The starting design is a helical minibinder of 84 residues, set against a putative Se/S carrier protein-like domain-containing protein from Clostridia. Both the structures and the binding outcomes here are computed; nothing has been measured.

Target: MKENKTFLATFLSVSHAVKFEKVLKQAGYYTYSIPVPREISSSCGIAVRFTGESTDFIEGFVKTHKLQMDRLYEVKENEDTGKKSYMLISDKP

Starting design: NNNGALSEEDVLILRAKMQALRYALFEGELDDEFFKWLVREISAINPSLAEAVKEVIEKRDSSEETLERLFEKLSEKLEEVINQ

The binder's first helix lies across a helix and a strand of the target. Binder E9 hydrogen-bonds to target S15, while binder L12, I13 and K17 cover target V14, V18 and I46. Further along, binder Q19, A20 and Y23 follow the target from Y32 to P35. From the second helix, binder F34 meets target P35, and binder W37 meets target V14, G45 and I46.

Each step modifies the best design so far, called the parent. Substituted positions are always the binder's.

## Step 1: Three charged residues

We substitute I to E at position 13, Q to R at 19 and E to R at 76. I13 rests on target V14 and V18, Q19 on target Y32 and S33, and E76 has no stable contact. When these enter the design, predicted binding improves greatly, and the variant becomes the parent.

E13 keeps both valine contacts, and R76 stays off the interface. R19 forms a salt bridge with target E21 and a hydrogen bond to S33, despite the nearby positive K25. Binder E8 also pairs with target K22. The new charge pairs plausibly outweigh lost packing on target I46.

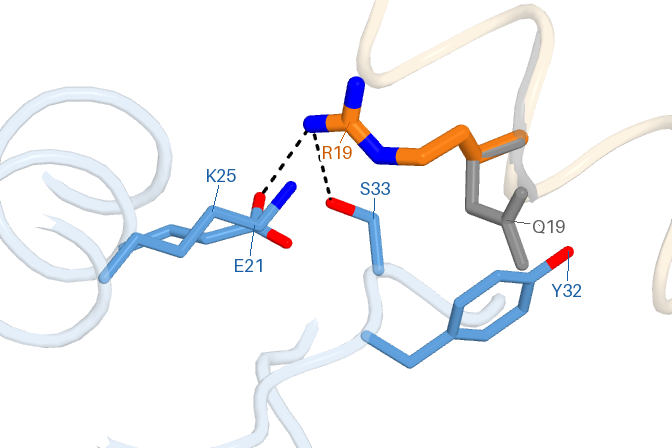
Q to R at position 19 beside target E21, K25, Y32 and S33, with the old side chain gray, the new one orange and the target blue. Dashes in these pictures mark polar contacts in a single prediction; a bond that most other predictions lack is treated as absent in the text.

## Step 2: Positions 9, 23 and 34

Next come E to L at position 9, Y to W at 23 and F to M at 34. E9 bonds to target S15, Y23 covers target Y32, I34 and P35, and F34 shares that proline. This variant is predicted to be a weaker binder, so the parent stays.

None of the replacements holds a stable contact, suggesting that hydrophobicity without fit is not enough.

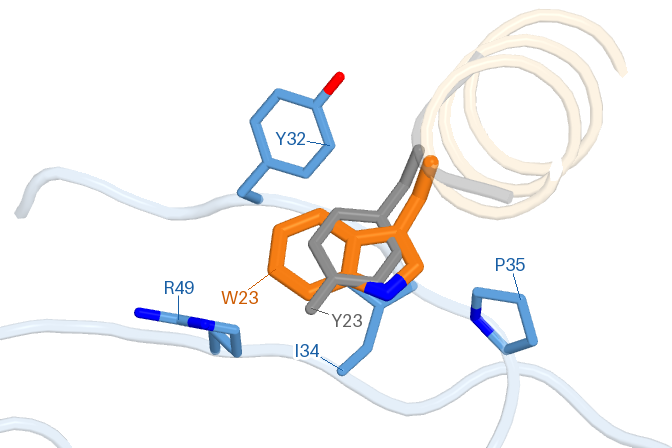
Y to W at position 23, with target Y32, I34, P35 and R49.

## Step 3: Conservative exchanges

We try R to K at position 19, Y to F at 23 and D to E at 31. R19 pairs with target E21, Y23 lies on the target strand, and D31 pairs with target R38. Assessed for binding, the variant is predicted to fall far below the parent.

The model cannot place it reliably. All charges are preserved, so side-chain reach and hydrogen-bonding geometry may matter.

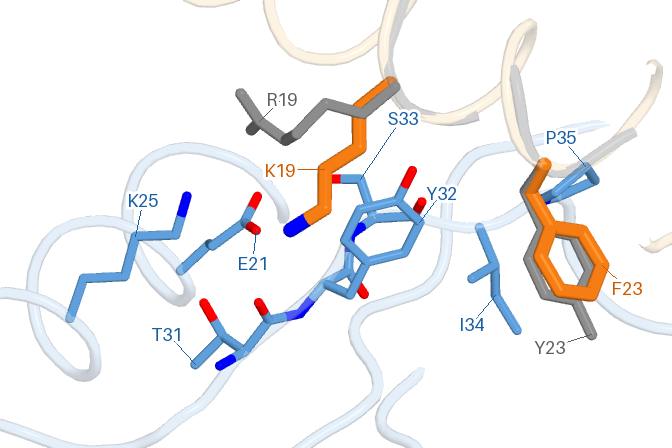
Y to F at position 23 and R to K at 19, overlaid on the parent's pose near target E21, K25 and Y32 to P35.

## Step 4: Along the first helix

The substitutions are A to S at position 16, R to K at 19 and Y to L at 23. A16 grazes target V18, S33 and I46, while R19 and Y23 hold target E21 and the strand. With these introduced, predicted binding is much weaker.

No dependable pose emerges. Lysine, which lacks arginine's broad hydrogen-bonding head, is again a suspect, but position 23 changes both times too.

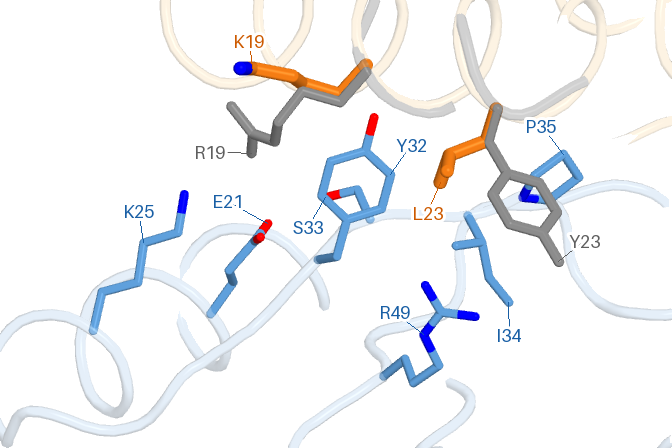
Y to L at position 23 and R to K at 19, overlaid on the parent's pose near target E21, Y32, I34 and P35.

## Step 5: Positions 8, 20 and 41

We make E to S at position 8, A to L at 20 and E to D at 41. E8 pairs with target K22, A20 sits against target I34 and P35, and E41 has no lasting contact. The variant is a far weaker predicted binder.

Its placement is uncertain. Leucine may crowd the space alanine fills, and serine cannot keep the salt bridge.

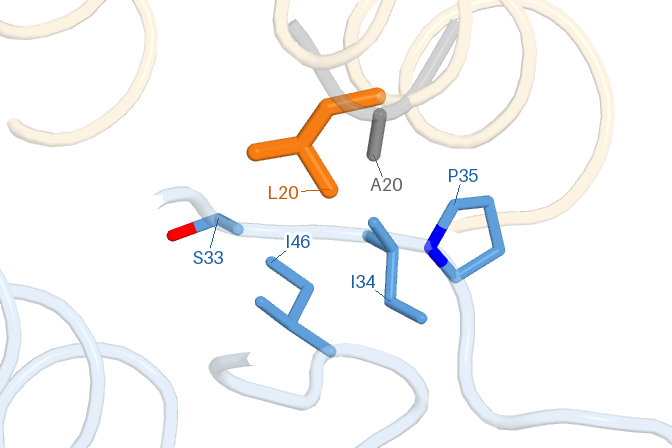
A to L at position 20, with target S33, I34, P35 and I46.

## Step 6: Proline and histidine

Here we have E to P at position 9, R to H at 19 and E to D at 33. E9 bonds to target S15, R19 pairs with target E21, and E33 brushes target R38 and C44. The variant is expected to bind far less strongly.

There is no trustworthy pose. Proline may disturb the helix, and histidine, short and mostly neutral, is an unlikely partner for target E21.

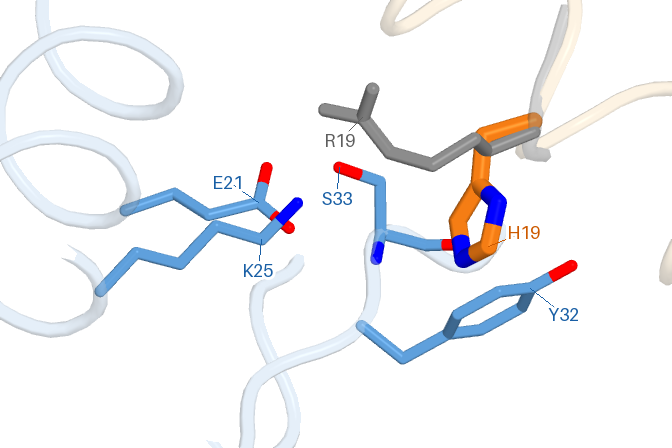
R to H at position 19, overlaid on the parent's pose near target E21, K25, Y32 and S33.

## Step 7: Revisiting position 13

We substitute E to I at position 13, E to A at 33 and S to D at 63. E13 lies on target V14 and V18, E33 skims target R38 and C44, and S63 has no stable contact. When these are introduced, predicted binding is essentially unchanged, and the parent is kept.

The contacts at all three positions are also much the same. This suggests that E13 contributes little to the gain in step 1, leaving R19 the likelier source.

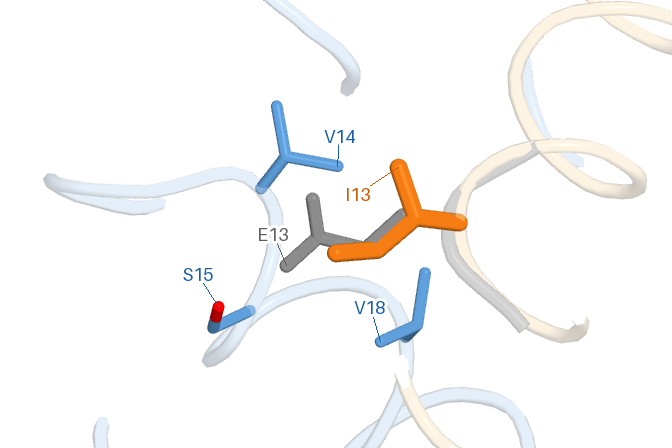
E to I at position 13, with target V14, S15 and V18.

## Step 8: Three new rings

Now come E to Y at position 8, D to P at 31 and F to Y at 34. E8 and D31 pair with target K22 and R38, and F34 rests on target P35. This variant is a much weaker binder in the prediction.

Y34 adds target C44 and a hydrogen bond to the G45 backbone. Y8 and P31 still touch their target partners, but without charge. Losing both salt bridges, along with some first-helix contacts, probably outweighs the additions.

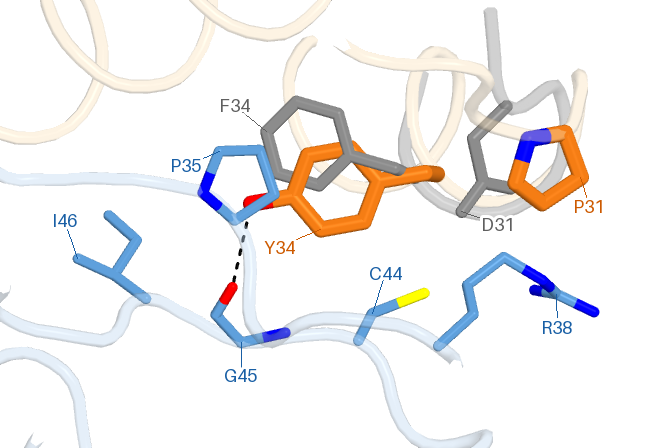
F to Y at position 34 and D to P at 31, with target P35, R38, C44 and G45.

## Step 9: Positions 19, 20 and 34

We try R to Q at position 19, A to G at 20 and F to Y at 34. R19 holds target E21, A20 meets target I34 and P35, and F34 also meets P35. Modelled binding is far below the parent's.

The binder shifts. Q19 reaches target Y30 and Y32, Y34 bonds to the target S33 backbone, and G20 hardly touches the strand. Contacts with target S15, V18 and K22 are lost. R19 and A20 may help hold the helix in register.

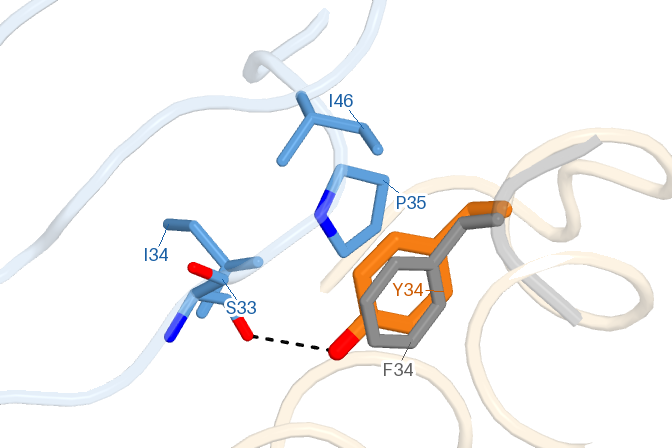
F to Y at position 34, with the parent overlaid on the new pose near target S33, I34, P35 and I46.

## Step 10: Both helices

The substitutions are R to V at position 19, A to T at 20 and W to Q at 37. R19 and A20 hold target E21 and the strand, and W37 spans target V14, C44, G45 and I46. Introducing them greatly weakens predicted binding.

No reliable pose results. Valine and threonine branch near the backbone, which helices disfavor, and glutamine probably cannot replace tryptophan's broad face.

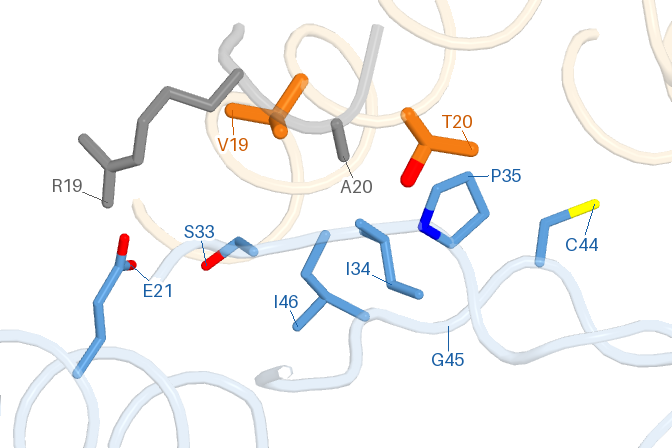
R to V at position 19 and A to T at 20, with target E21, S33, I34 and P35.

## Step 11: Positions 12, 33 and 34

We make L to E at position 12, E to R at 33 and F to W at 34. L12 rests on target V18, E33 brushes target R38 and C44, and F34 covers target P35. The variant is a stronger predicted binder and becomes the parent.

E12 keeps target V18 and takes over target K22 from binder E8. R33 lies against target R38 despite their like charges. W34 covers target P35 and C44 and bonds to the G45 backbone. Hydrogen bonds to target S15 and S33 are lost. Y34 makes the same contacts as W34 in step 8, so the benefit may depend on keeping the surrounding salt bridges.

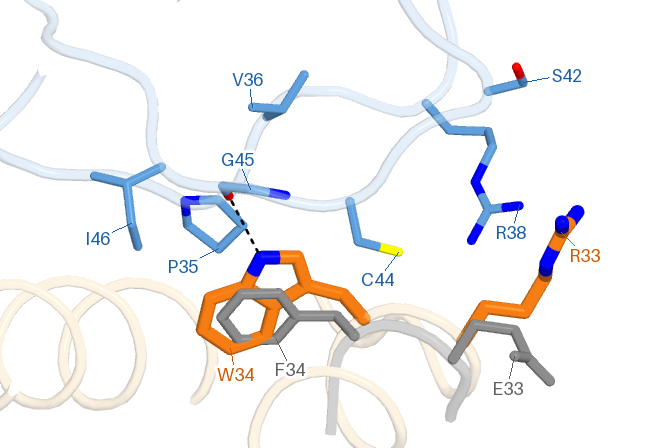
F to W at position 34 and E to R at 33, with target P35, R38, C44 and G45.

## Step 12: Positions 12, 23 and 31

Next are E to Y at position 12, Y to F at 23 and D to G at 31. E12 and D31 pair with target K22 and R38, and Y23 now hydrogen-bonds to target R49. The variant is computed to bind far less strongly than the new parent.

Y12 and F23 still pack against the target, while G31 scarcely reaches target R38. Both salt bridges and the tyrosine hydroxyl's bond are gone, which likely explains the drop.

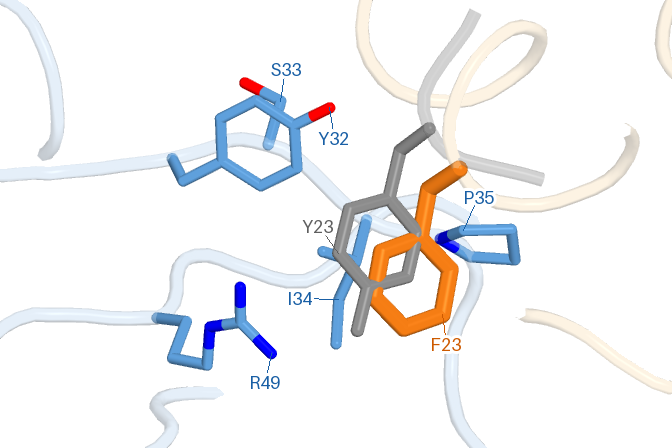
Y to F at position 23, with target Y32, I34, P35 and R49.

## Step 13: Positions 9, 17 and 20

We substitute E to D at position 9, K to Y at 17 and A to I at 20. E9 grazes target S15, K17 lies on target V14 and I46, and A20 on target I34 and P35. With these in place, predicted binding weakens sharply.

D9 has no stable contact, and Y17 keeps lysine's partners. I20 trades target P35 for S33 and I46, while binder E12 loses target V18 and binder Y23 loses target R49. The extra bulk may unseat the helix.

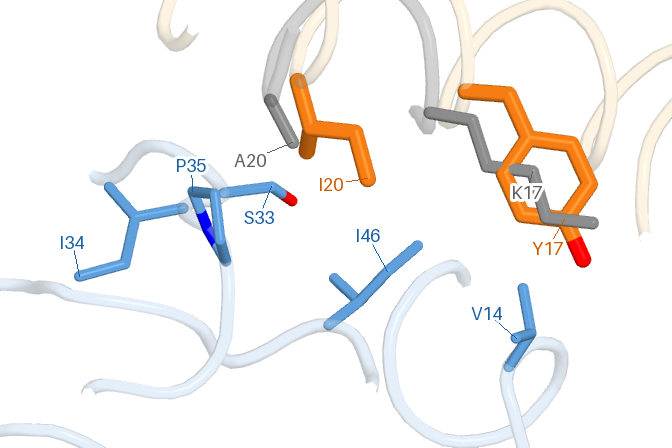
A to I at position 20 and K to Y at 17, with target V14, S33, I34 and I46.

## Step 14: Revisiting positions 19, 33 and 34

We try R to Q at position 19, R to A at 33 and W to F at 34. These residues contact target E21, R38 and the P35, C44 and G45 patch, respectively. The variant is predicted to be a far weaker binder.

Q19 only skims the strand, A33 has no stable contact, and F34 keeps just target P35. The lost salt bridge and backbone bond are plausible causes.

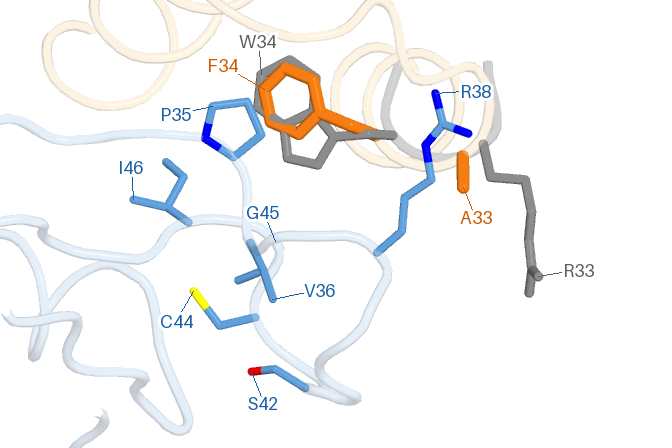
W to F at position 34 and R to A at 33, with target P35, R38, C44 and G45.

## Step 15: Positions 16, 19 and 37

Here we make A to T at position 16, R to L at 19 and W to S at 37. A16 grazes target V18, S33 and I46, R19 pairs with target E21, and W37 covers target V14 and C44 to I46. Expected binding falls far below the parent's.

The pose is unresolved. Leucine cannot form a salt bridge, and serine would leave a hydrophobic patch uncovered.

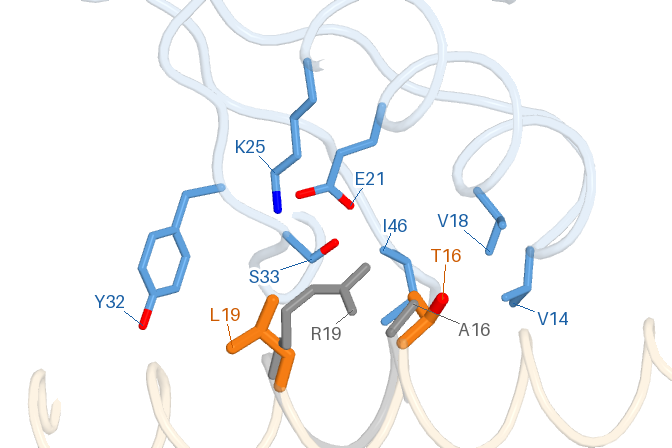
R to L at position 19 and A to T at 16, overlaid on the parent's pose near target V18, E21, S33 and I46.

## Step 16: Two alanines and a tryptophan

The substitutions are A to L at position 20, A to N at 24 and W to I at 37. A20 meets target I34 and P35, A24 brushes P35, and W37 covers the target patch around I46. When they are introduced, predicted binding is greatly weakened.

No convincing placement emerges. Crowding near target P35 and reduced coverage by binder I37 are both possible reasons.

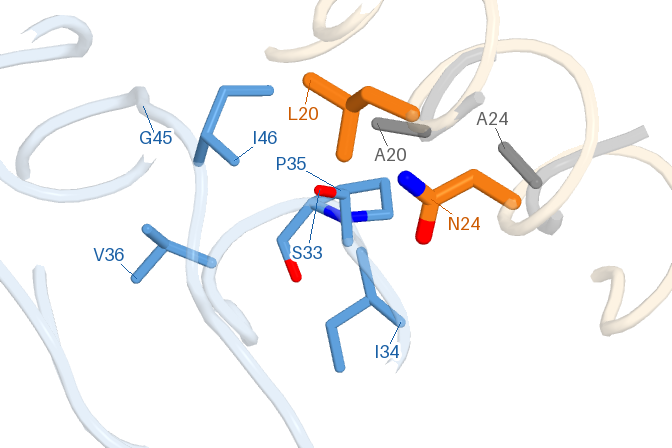
A to L at position 20 and A to N at 24, overlaid on the parent's pose near target I34, P35 and I46.

## Step 17: Positions 13, 19 and 33

We substitute E to D at position 13, R to E at 19 and R to V at 33. E13 rests on target V14 and S15, R19 pairs with target E21, and R33 lies along target R38. This variant is a far weaker predicted binder.

It has no reliable pose. In the parent's arrangement, E19 would face target E21, plausibly turning attraction into repulsion.

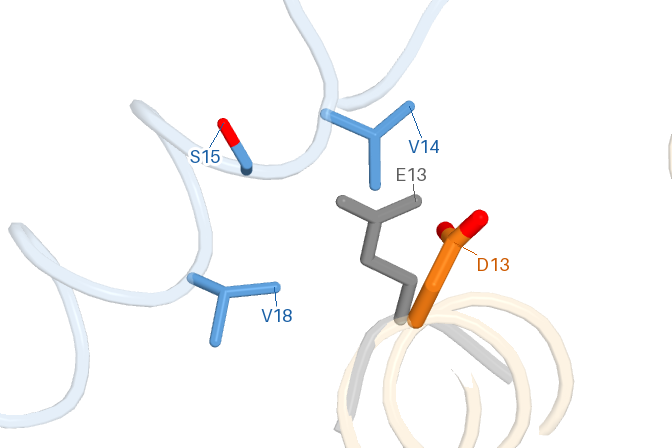
E to D at position 13, overlaid on the parent's pose near target V14, S15 and V18.

## What the target asks of a binder

The best design comes from step 11 and carries E12, E13, R19, R33, W34 and R76. It has a confidently modelled interface and is predicted to bind far better than the start.

Final design: NNNGALSEEDVEELRAKMRALRYALFEGELDDRWFKWLVREISAINPSLAEAVKEVIEKRDSSEETLERLFEKLSRKLEEVINQ

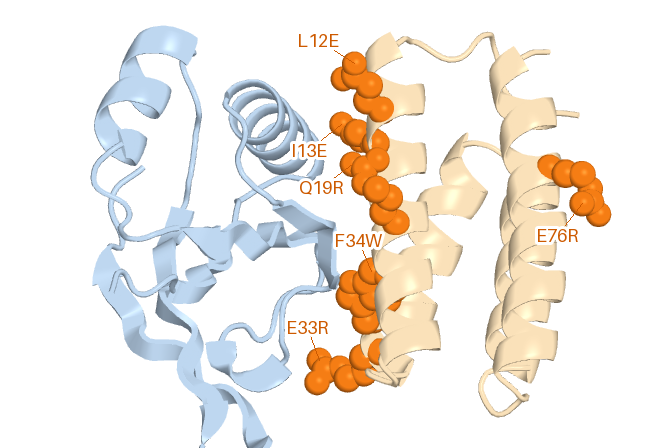
The final complex, with the target pale blue, the binder pale orange and side chains that differ from the start as orange spheres.

Because substitutions always come in groups, individual preferences remain inferences. The predictions favor a closely fitted hydrophobic center: a small alanine at binder position 20 against target I34 and P35, and tryptophans at 34 and 37 over target P35, V14 and C44 to I46. Tyrosine at binder position 23 both covers the strand and bonds to target R49.

Around that center, they favor complementary charges: binder R19 for target E21, binder E12 for target K22 and binder D31 for target R38. Binder positions 13 and 33 appear more tolerant. They disfavor resizing binder A20, shrinking W37, replacing Y23, trading salt bridges for packing alone, and exchanging R19, even for lysine.